# Fitting a helical minibinder to a UfSP-family domain

How can a small protein cover a surface where oily side chains lie among arginines and lysines? Burying nonpolar surface is favorable, but taking water away from a charge is costly unless a partner compensates. This site, on a UfSP1/2/DUB catalytic domain-containing protein from Dothideomycetidae, poses that problem.

Target sequence: MAASEKVAITPAQRLGKRELGPYAFEERMPARLVSMLTHEGDANRFSGVIERLAGLIEHDQNVETAYLCSKAVDQIWKLPDEGPHFCGYRNIQMLWSVLHAIGHDGLDSQASRPSVLDIQDMIEKAWDAGFNEHGRAATGGVRGTRKYIGTSEAEALMLSLRIPCTGRVFDGKGAWDRLLDSIDVYFSSAARDSIYGKVRVTGCMPIFLQRPKHSITVVGFERTRSGKRRLLFFDPAWRPPAHIMRPLDFKLSGMRASLTHRMYRKNQWVLNKSFQAFETLEILRE

Starting binder, 66 residues long: MTREEFEELEEEKDSFIRLFFKLAFYWTENVNGSEEEEKQIIKSFDVGVEALNYILTKLFEELEKQ

The two are predicted to dock like this:
């Protein structure tokens, strides 16, 4: 086993850092990862998934109503061999893709999407500027590390760019149902009187959703004819199936379509009601 | 069970679900199956994912009791 990777950590050091992952006390990630992230490019993204999802959902007879966020959102996933460490950063990149596409004032004259490393720098600059300033002490700093981040770090970053947002916490018994209620209201409000039909593609931002150890980007919400409510999401650990990345003349029915639709709602089963701690970050509409 | 052991199992569950998707997509690309076979594969997928999620959820509940 990789016992040589296990740092001897005294009980007094960095107690309570378990939410930061297995590298909670790391000062610097391996140089190979730094190089990989420095040259990450954008091959790990795909535009247009929302439109394809809309088509799949239209053909699902069990769905009564579905809402989707802005079609401008890119699906972004982890690079090969990067490990599971950077899901929070990939979710921020997905939020960023919409903010960039709509020309949000907070991004000023933004260039390309920020890399994982760029986002680490931006989070630390946000702390230095007074946004969630306790974050540096709570984490020991994130720059150049494999420490997990979550809604607090994403919130600090967004607020430092003058992007209004709000964090919500759902904990204790019934947390899952309260989370679903909140997301239901979020999407329903975005569709209101201006968007109709079974599948409603809105202009709203996707939602950063955090559970212990893992975060995802919620891109939609569906209600079945039997009354079940399900989230639709982009999970950074999963890339689109090859056939979803093909042209829009892709066949939207049959077993392949059914599997693809399930892939985008699978995390509802991972995020089941036994987990009693969820957090969301919502970018506020202005 | 340690929290680290649970985390490892959680990652293995995700990998196993990924395997389900890989096999199912492969089948759809390479086998001209009947409508009944397709429905059965989808049903089996749903049952399998539910079972994995159930077991891991019960393990998480035990971990939280510590």
């Amino acid at each position: 086993m990789a016992a040589s990777e296990k740092v001897a950590i005294t009980p007094a050091q960095r107690l309570g850092k378990r939410e930061l992952g297995p590298y909670a006390f790391e000062e610097r990630m391996p140089a190979r990862l730094v190089s990989m992230l420095t040259h990450e490019g954008d091959a790990n993204r795909f535009s247009g998934v929302i439109e394809r999802l809309a088509g799949l959902i239209e053909h699902d007879q069990n769905v009564e109503t579905a809402y989707l966020c802005s079609k401008a959102v890119d699906q972004i996933w982890k690079l090969p061999d990067e490990g599971p460490h950077f899901c929070g950063y990939r979710n921020i990149q997905m939020l960023w893709s919409v903010l960039h596409a709509i020309g949000h004032d907070g991004l000023d004259s933004q260039a390309s999407r920020p890399s994982v490393l760029d986002i680490q720098d931006m989070i630390e600059k946000a702390w230095d500027a007074g946004f969630n300033e306790h974050g540096r002490a709570a984490t020991g700093g994130v720059r150049g590390t494999r420490k997990y981040i979550g809604t607090s770090e994403a919130e600090a970053l967004m607020l430092s760019l003058r992007i209004p947002c709000t964090g919500r916490v759902f904990d204790g018994k019934g947390a899952w149902d309260r989370l679903l209620d909140s997301i239901d209201v979020y999407f329903s409000s975005a569709a209101r009187d201006s968007i109709y039909g079974k599948v409603r593609v809105t202009g709203c931002m996707p939602i950063f959703l955090q559970r212990p150890k893992h975060s995802i980007t919620v891109v939609g919400f569906e209600r079945t004819r039997s009354g079940k409510r399900r989230l639709l999401f982009f999970d950074p650990a999963w890339r689109p199936p090859a056939h979803i990345m093909r042209p829009l003349d892709f066949k939207l029915s049959g077993m392949r379509a059914s599997l693809t639709h399930r892939m985008y709602r699978k995390n509802q089963w991972v995020l089941n009601k036994s987990f009693q701690a969820f957090e969301t970050l919502e970018i506020l509409r202005e | 069970m340690t929290r680290e052991e649970f985390e490892e199992l959680e990652e293995e569950k995700d990998s196993f679900i990924r395997l389900f998707f890989k096999l199912a997509f492969y089948w759809t690309e390479n086998v001209n199956g009947s409508e009944e076979e397709e429905k059965q594969i989808i049903k089996s997928f749903d049952v399998g994912v539910e079972a994995l999620n159930y077991i891991l959820t019960k393990l998480f509940e035990e971990l939280e009791k510590q």

All structures and binding effects here come from computer modelling, not measurement.

The binder presents two helices. At the start, its F21, A24, F25 and I42 gather around target L259, while its E10 and D46 form salt bridges with target R211 and R262, respectively. Each trial alters the running best, initially this starting design, and is judged against it.

## The central patch and its flanks

Q: What happens when the binder takes K to I at position 13, F to M at position 21 and E to Q at position 29?

A: The result is a poorer predicted binder, so the starting design stays. Binder F21 lies against target W238, L259, R262 and M263, whereas methionine keeps only R262 and M263. The other substituted positions have little contact before or after. Losing the broad ring is therefore a plausible cause, though it is not tested alone.

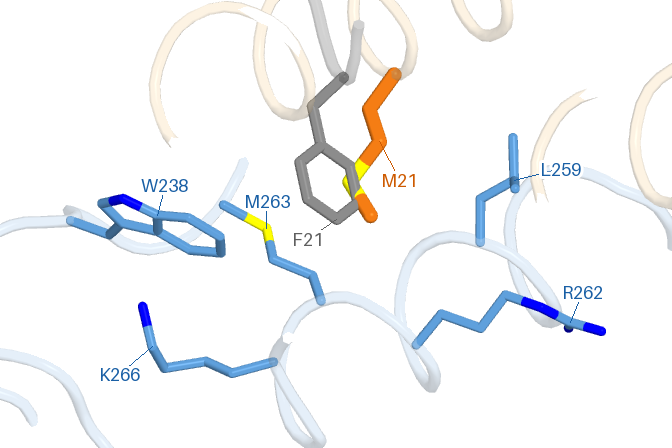
F to M at binder position 21, with the old side chain gray, the new one orange, and target W238, L259, R262, M263 and K266 blue. Here and below, any dashes link polar atoms that lie close in one sampled model; the text goes by what most predictions agree on, which may be fewer bonds.

Q: What about F to Y at position 6 with F to W at position 60?

A: This is a better predicted binder, and it becomes the running best. Binder F60 only grazes target S274, but the larger tryptophan rests on P212, S274 and F275. Binder Y6 gains a light touch on target L271 and F275. The added surface at position 60 looks like the larger contribution, although either substitution may help.

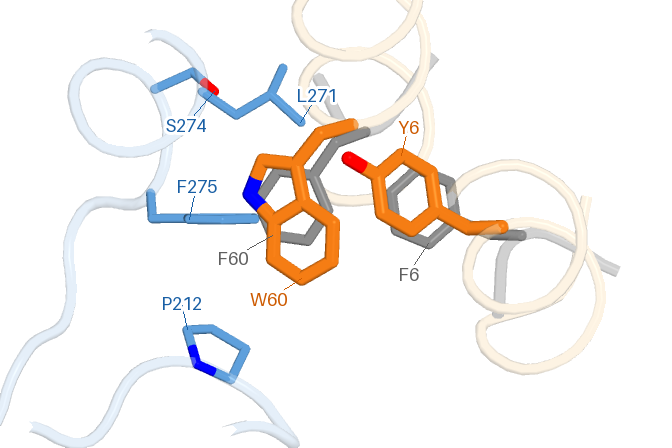
F to W at position 60 and F to Y at position 6, near target P212, L271, S274 and F275.

Q: How does the design respond to I to L at position 17 and L to E at position 56?

A: It is a comparable predicted binder, and neither substitution is kept. Binder L17 still meets target W238 but lets go of Q268, while binder E56 newly brushes target N272. An isomer of isoleucine and a charge at the margin apparently change little overall.

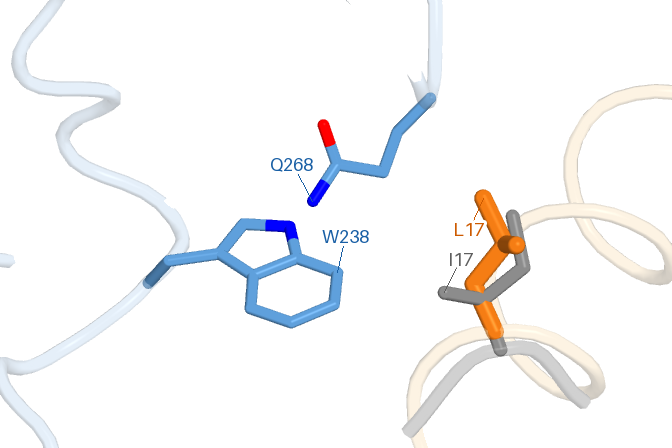
I to L at position 17, beside target W238 and Q268.

Q: What follows from I to V at position 42, T to S at position 57 and W to R at position 60?

A: A far poorer predicted binder results. Binder V42 keeps target L259 but loses M255 and S258, and binder S57 loses the faint contacts of threonine. Binder R60 leaves the tryptophan's patch for target K273. The whole binder shifts, and its E10 parts from target R211, so the loss may have several sources.

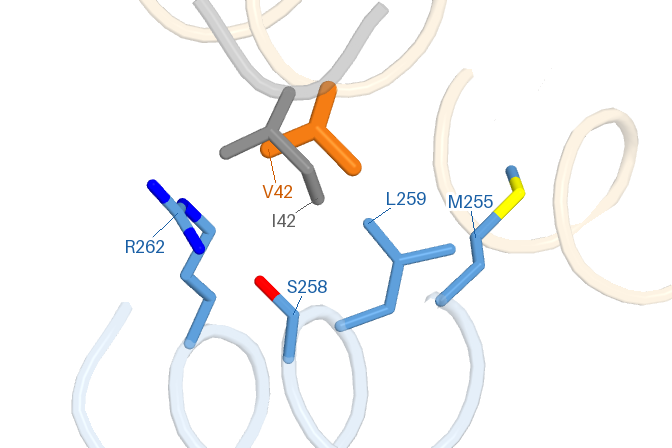
I to V at position 42, with target M255, S258, L259 and R262.

## Around target W238 and L259

Q: Suppose we make E to F at position 11, R to F at position 18 and A to V at position 24?

A: This variant is a far poorer predicted binder and cannot be placed reliably on the target. In the running best, binder R18 hydrogen-bonds to the backbone of target A237 and leans on W238. Phenylalanine's side chain cannot donate that bond. Valine might also crowd target L259, which binder A24 touches, but without a dependable structure these remain guesses.

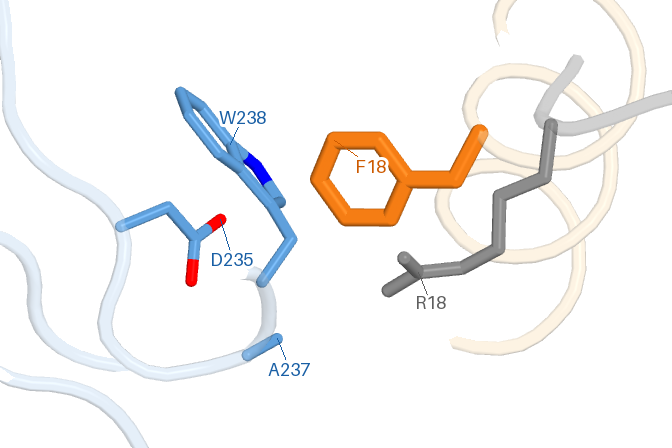
R to F at position 18, with target D235, A237 and W238.

Q: How do F to H at position 25, W to S at position 27 and W to Q at position 60 fare?

A: Together they make a much poorer predicted binder. Binder F25 lies on target H243, L259 and M263; in a shifted complex, histidine touches P241 and M263 and hydrogen-bonds to R239. Binder S27 still reaches target M255. Binder Q60 bonds to the backbone of target S274 but gives up P212 and F275. The new hydrogen bonds seem not to repay the lost aromatic packing.

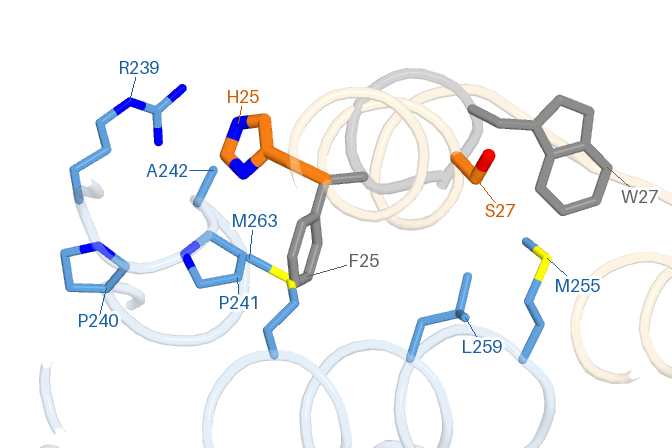
F to H at position 25 and W to S at position 27, with the old binder overlaid on the new placement near target R239, P241, M255, L259 and M263.

Q: And I to V at position 42, S to L at position 44 and W to R at position 60?

A: Again the design is a far poorer predicted binder. This time binder V42 retains isoleucine's partners, and position 44 stays off the target. Binder R60 bonds to target S274 but loses P212 and F275, and the bridge from binder E10 to target R211 disappears. Suspicion thus falls mainly on removing the tryptophan.

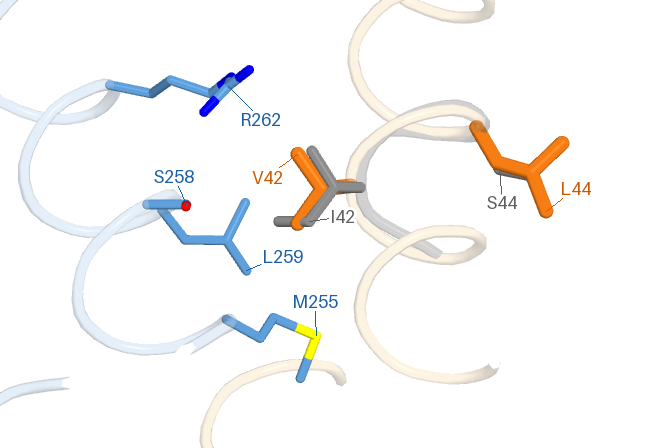
I to V at position 42 and S to L at position 44, with target M255, S258, L259 and R262.

Q: What comes of F to Q at position 25 with W to S at position 60?

A: The pair yields a much poorer predicted binder. Binder Q25 bonds to the backbone of target R239 but leaves H243 and L259, and the small binder S60 hardly reaches target S274. The binder moves as well, suggesting that one or both rings help seat it.

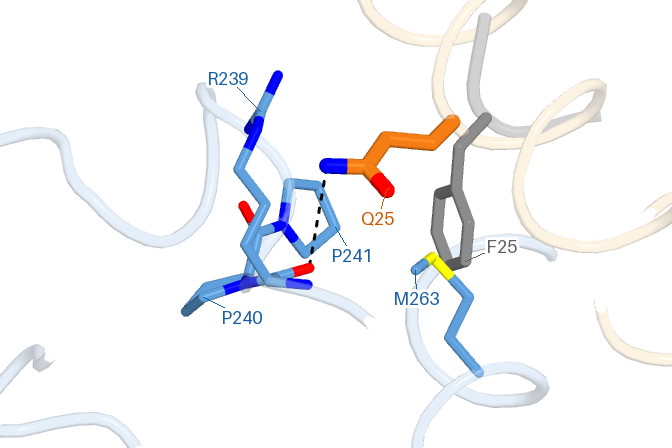
F to Q at position 25, with the old binder overlaid on the new placement near target R239, P240, P241 and M263.

## Polar contacts and their nonpolar neighbors

Q: Where do E to D at position 10 and T to I at position 28 leave the design?

A: It is a poorer predicted binder. Binder D10 keeps the bridge to target R211 and adds N272 and F275, while binder I28 keeps threonine's contacts and adds packing on target R256. These local gains do not explain the result. Elsewhere, binder R18 loses its bond to target A237, which may matter.

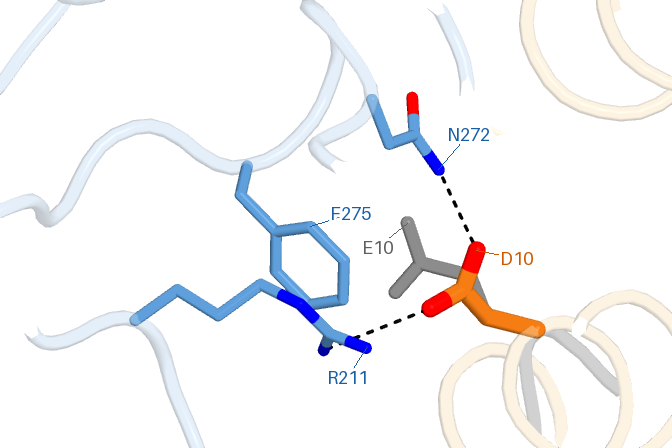
E to D at position 10, with the old binder overlaid on the new placement near target R211, N272 and F275.

Q: What should we expect from K to P at position 13 and F to Q at position 25?

A: We get a far poorer predicted binder, with no trustworthy arrangement on the target. Binder K13 only skims target Q268, but proline lacks the backbone hydrogen that a helix needs and may distort helix 1. Glutamine also removes the ring that covers target L259 and M263. Either could be responsible.

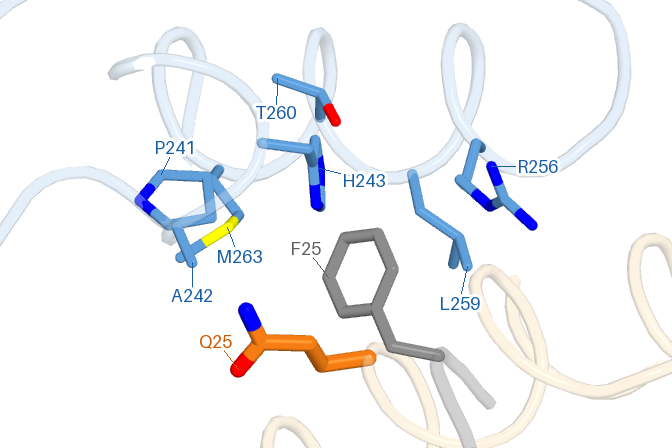
F to Q at position 25, with the variant overlaid on the earlier placement near target P241, H243, L259 and M263.

Q: How about R to D at position 3, D to Q at position 46 and N to F at position 53?

A: This too is a far poorer predicted binder, and its placement is uncertain. Binder R3 and D46 normally pair with target E19 and R262; one charge is now reversed and the other erased. Phenylalanine also cannot reproduce binder N53's hydrogen bond to the backbone of target N267. The individual costs cannot be separated.

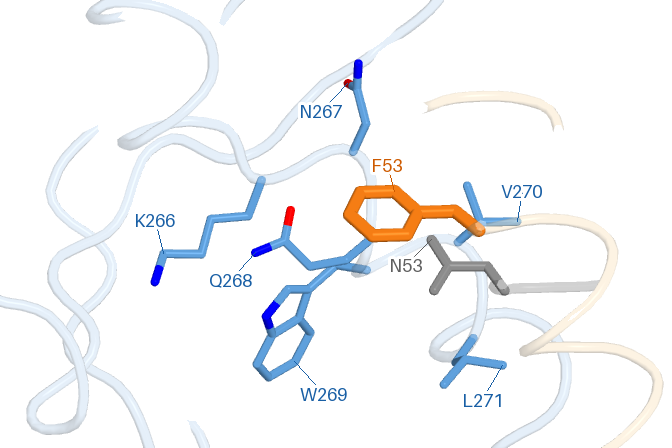
N to F at position 53, with the variant overlaid on the earlier placement beside target K266 through L271.

Q: What do E to D at position 7, K to R at position 13 and E to N at position 64 produce?

A: They produce a better predicted binder, and all three pass into the running best. Unlike lysine, binder R13 lies against target W269 and hydrogen-bonds to its backbone, despite the nearby positive charge of target R211. Binder I17 now meets that tryptophan too. Binder D7 touches target K213 without the former salt bridge, and binder N64 makes no lasting contact. Engaging target W269 is the likeliest explanation, though unproven.

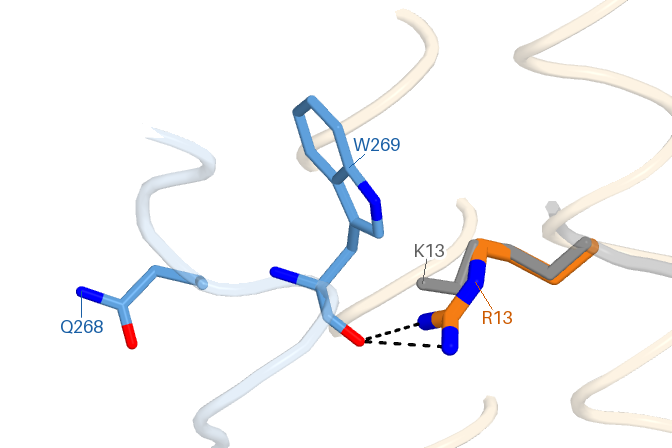
K to R at position 13, beside target Q268 and W269.

## Across the face from target H243 to K213

Q: What is the effect of F to N at position 25 and N to D at position 53?

A: The outcome is a much poorer predicted binder, for which no reliable complex emerges. In the running best, binder F25 covers target P241, H243, L259 and M263, and binder N53 rests on target W269. Asparagine is probably too small and polar for the first site, and a charge may be costly at the second.

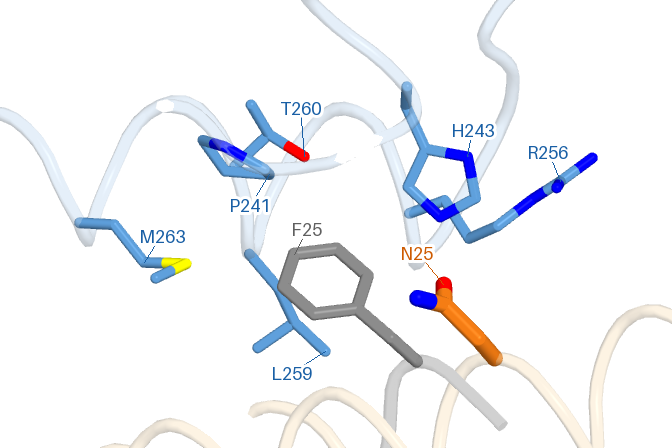
F to N at position 25, among target P241, H243, L259 and M263.

Q: What if we make R to V at position 3 and A to L at position 24?

A: That design is a far poorer predicted binder. Binder V3 trades the salt bridge with target E19 for contact with K213. Binder L24 reaches target M255 as well as L259, yet binder R13 loses its bond to target W269. The missing charge pair, or extra bulk in a close-fitting spot, could be the cause.

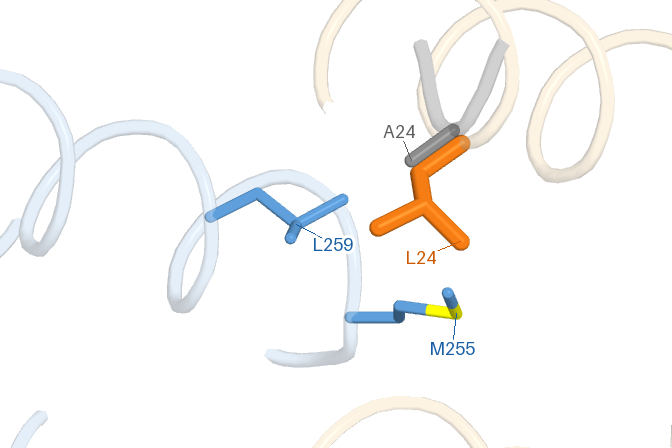
A to L at position 24, next to target M255 and L259.

Q: How do E to Q at position 11 and E to S at position 61 turn out?

A: They give a poorer predicted binder. Binder Q11 loses the salt bridge to target K213 and only brushes P84, while binder S61 loses the hydrogen bond to target S274. Binder D7 takes over the pairing with target K213, seemingly without making up the difference.

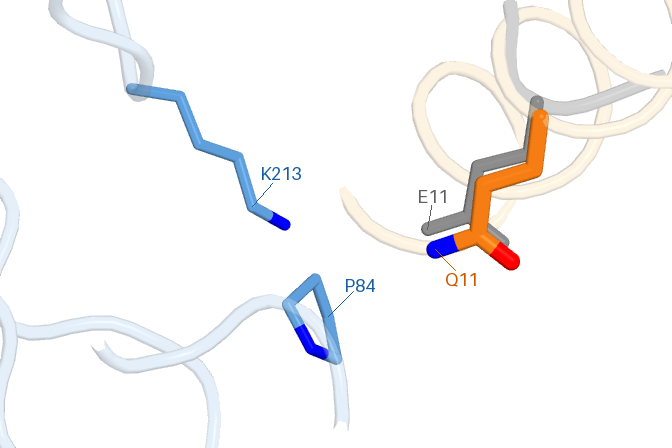
E to Q at position 11, with target P84 and K213.

Q: What happens with I to M at position 17 and V to W at position 49?

A: The variant is a poorer predicted binder and is set aside. Both original side chains touch target W269. Binder M17 keeps only target W238, and binder W49 meets target V270 instead. Binder R13 and N53 also lose target W269, suggesting that the cluster around this ring depends on a close fit.

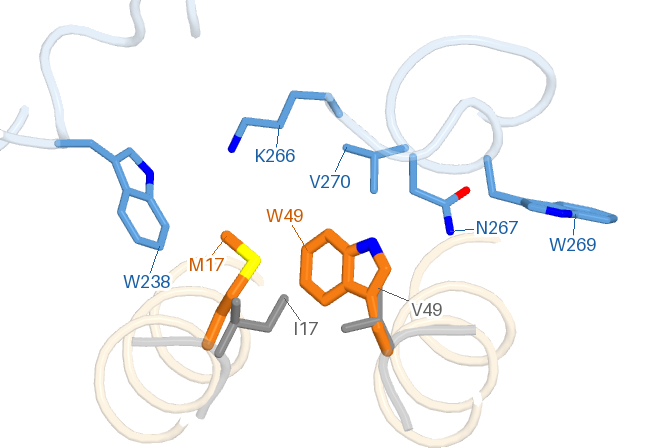
V to W at position 49 and I to M at position 17, near target W238, W269 and V270.

## The whole interface

The best design overall is a far better predicted binder than the start. It carries Y6 and W60 from one trial, and D7, R13 and N64 from another.

Final sequence: MTREEYDELEEERDSFIRLFFKLAFYWTENVNGSEEEEKQIIKSFDVGVEALNYILTKLWEELNKQ

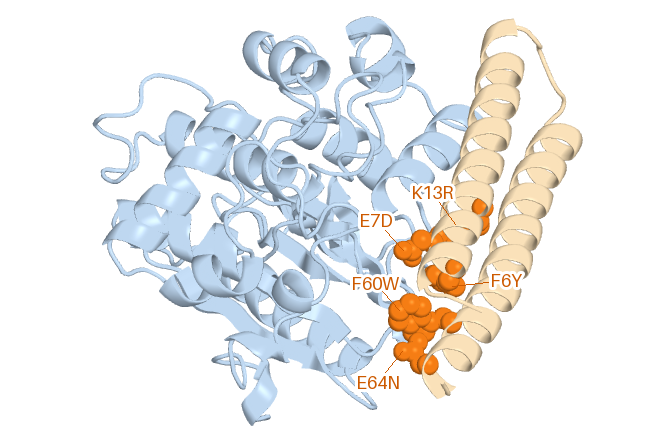
The final complex, with the target pale blue, the binder pale orange and side chains that differ from the start as orange spheres.

The predictions favor a nonpolar center, with aromatic binder F21 and F25, small A24 and aliphatic I42 around target L259. They also favor tryptophan at binder position 60 against target P212 and F275, and binder R13, I17, V49 and N53 around target W269. At the margins, they favor binder R3 opposite target E19, acidic side chains at binder positions 10, 11 and 46 opposite target R211, K213 and R262, and binder R18 bonding to the backbone of target A237.

Because substitutions always come in groups, each preference is an inference. With that caution, the predictions argue against polar replacements at binder positions 25 and 60, added bulk at 24 and 49, proline within helix 1, and removing paired charges.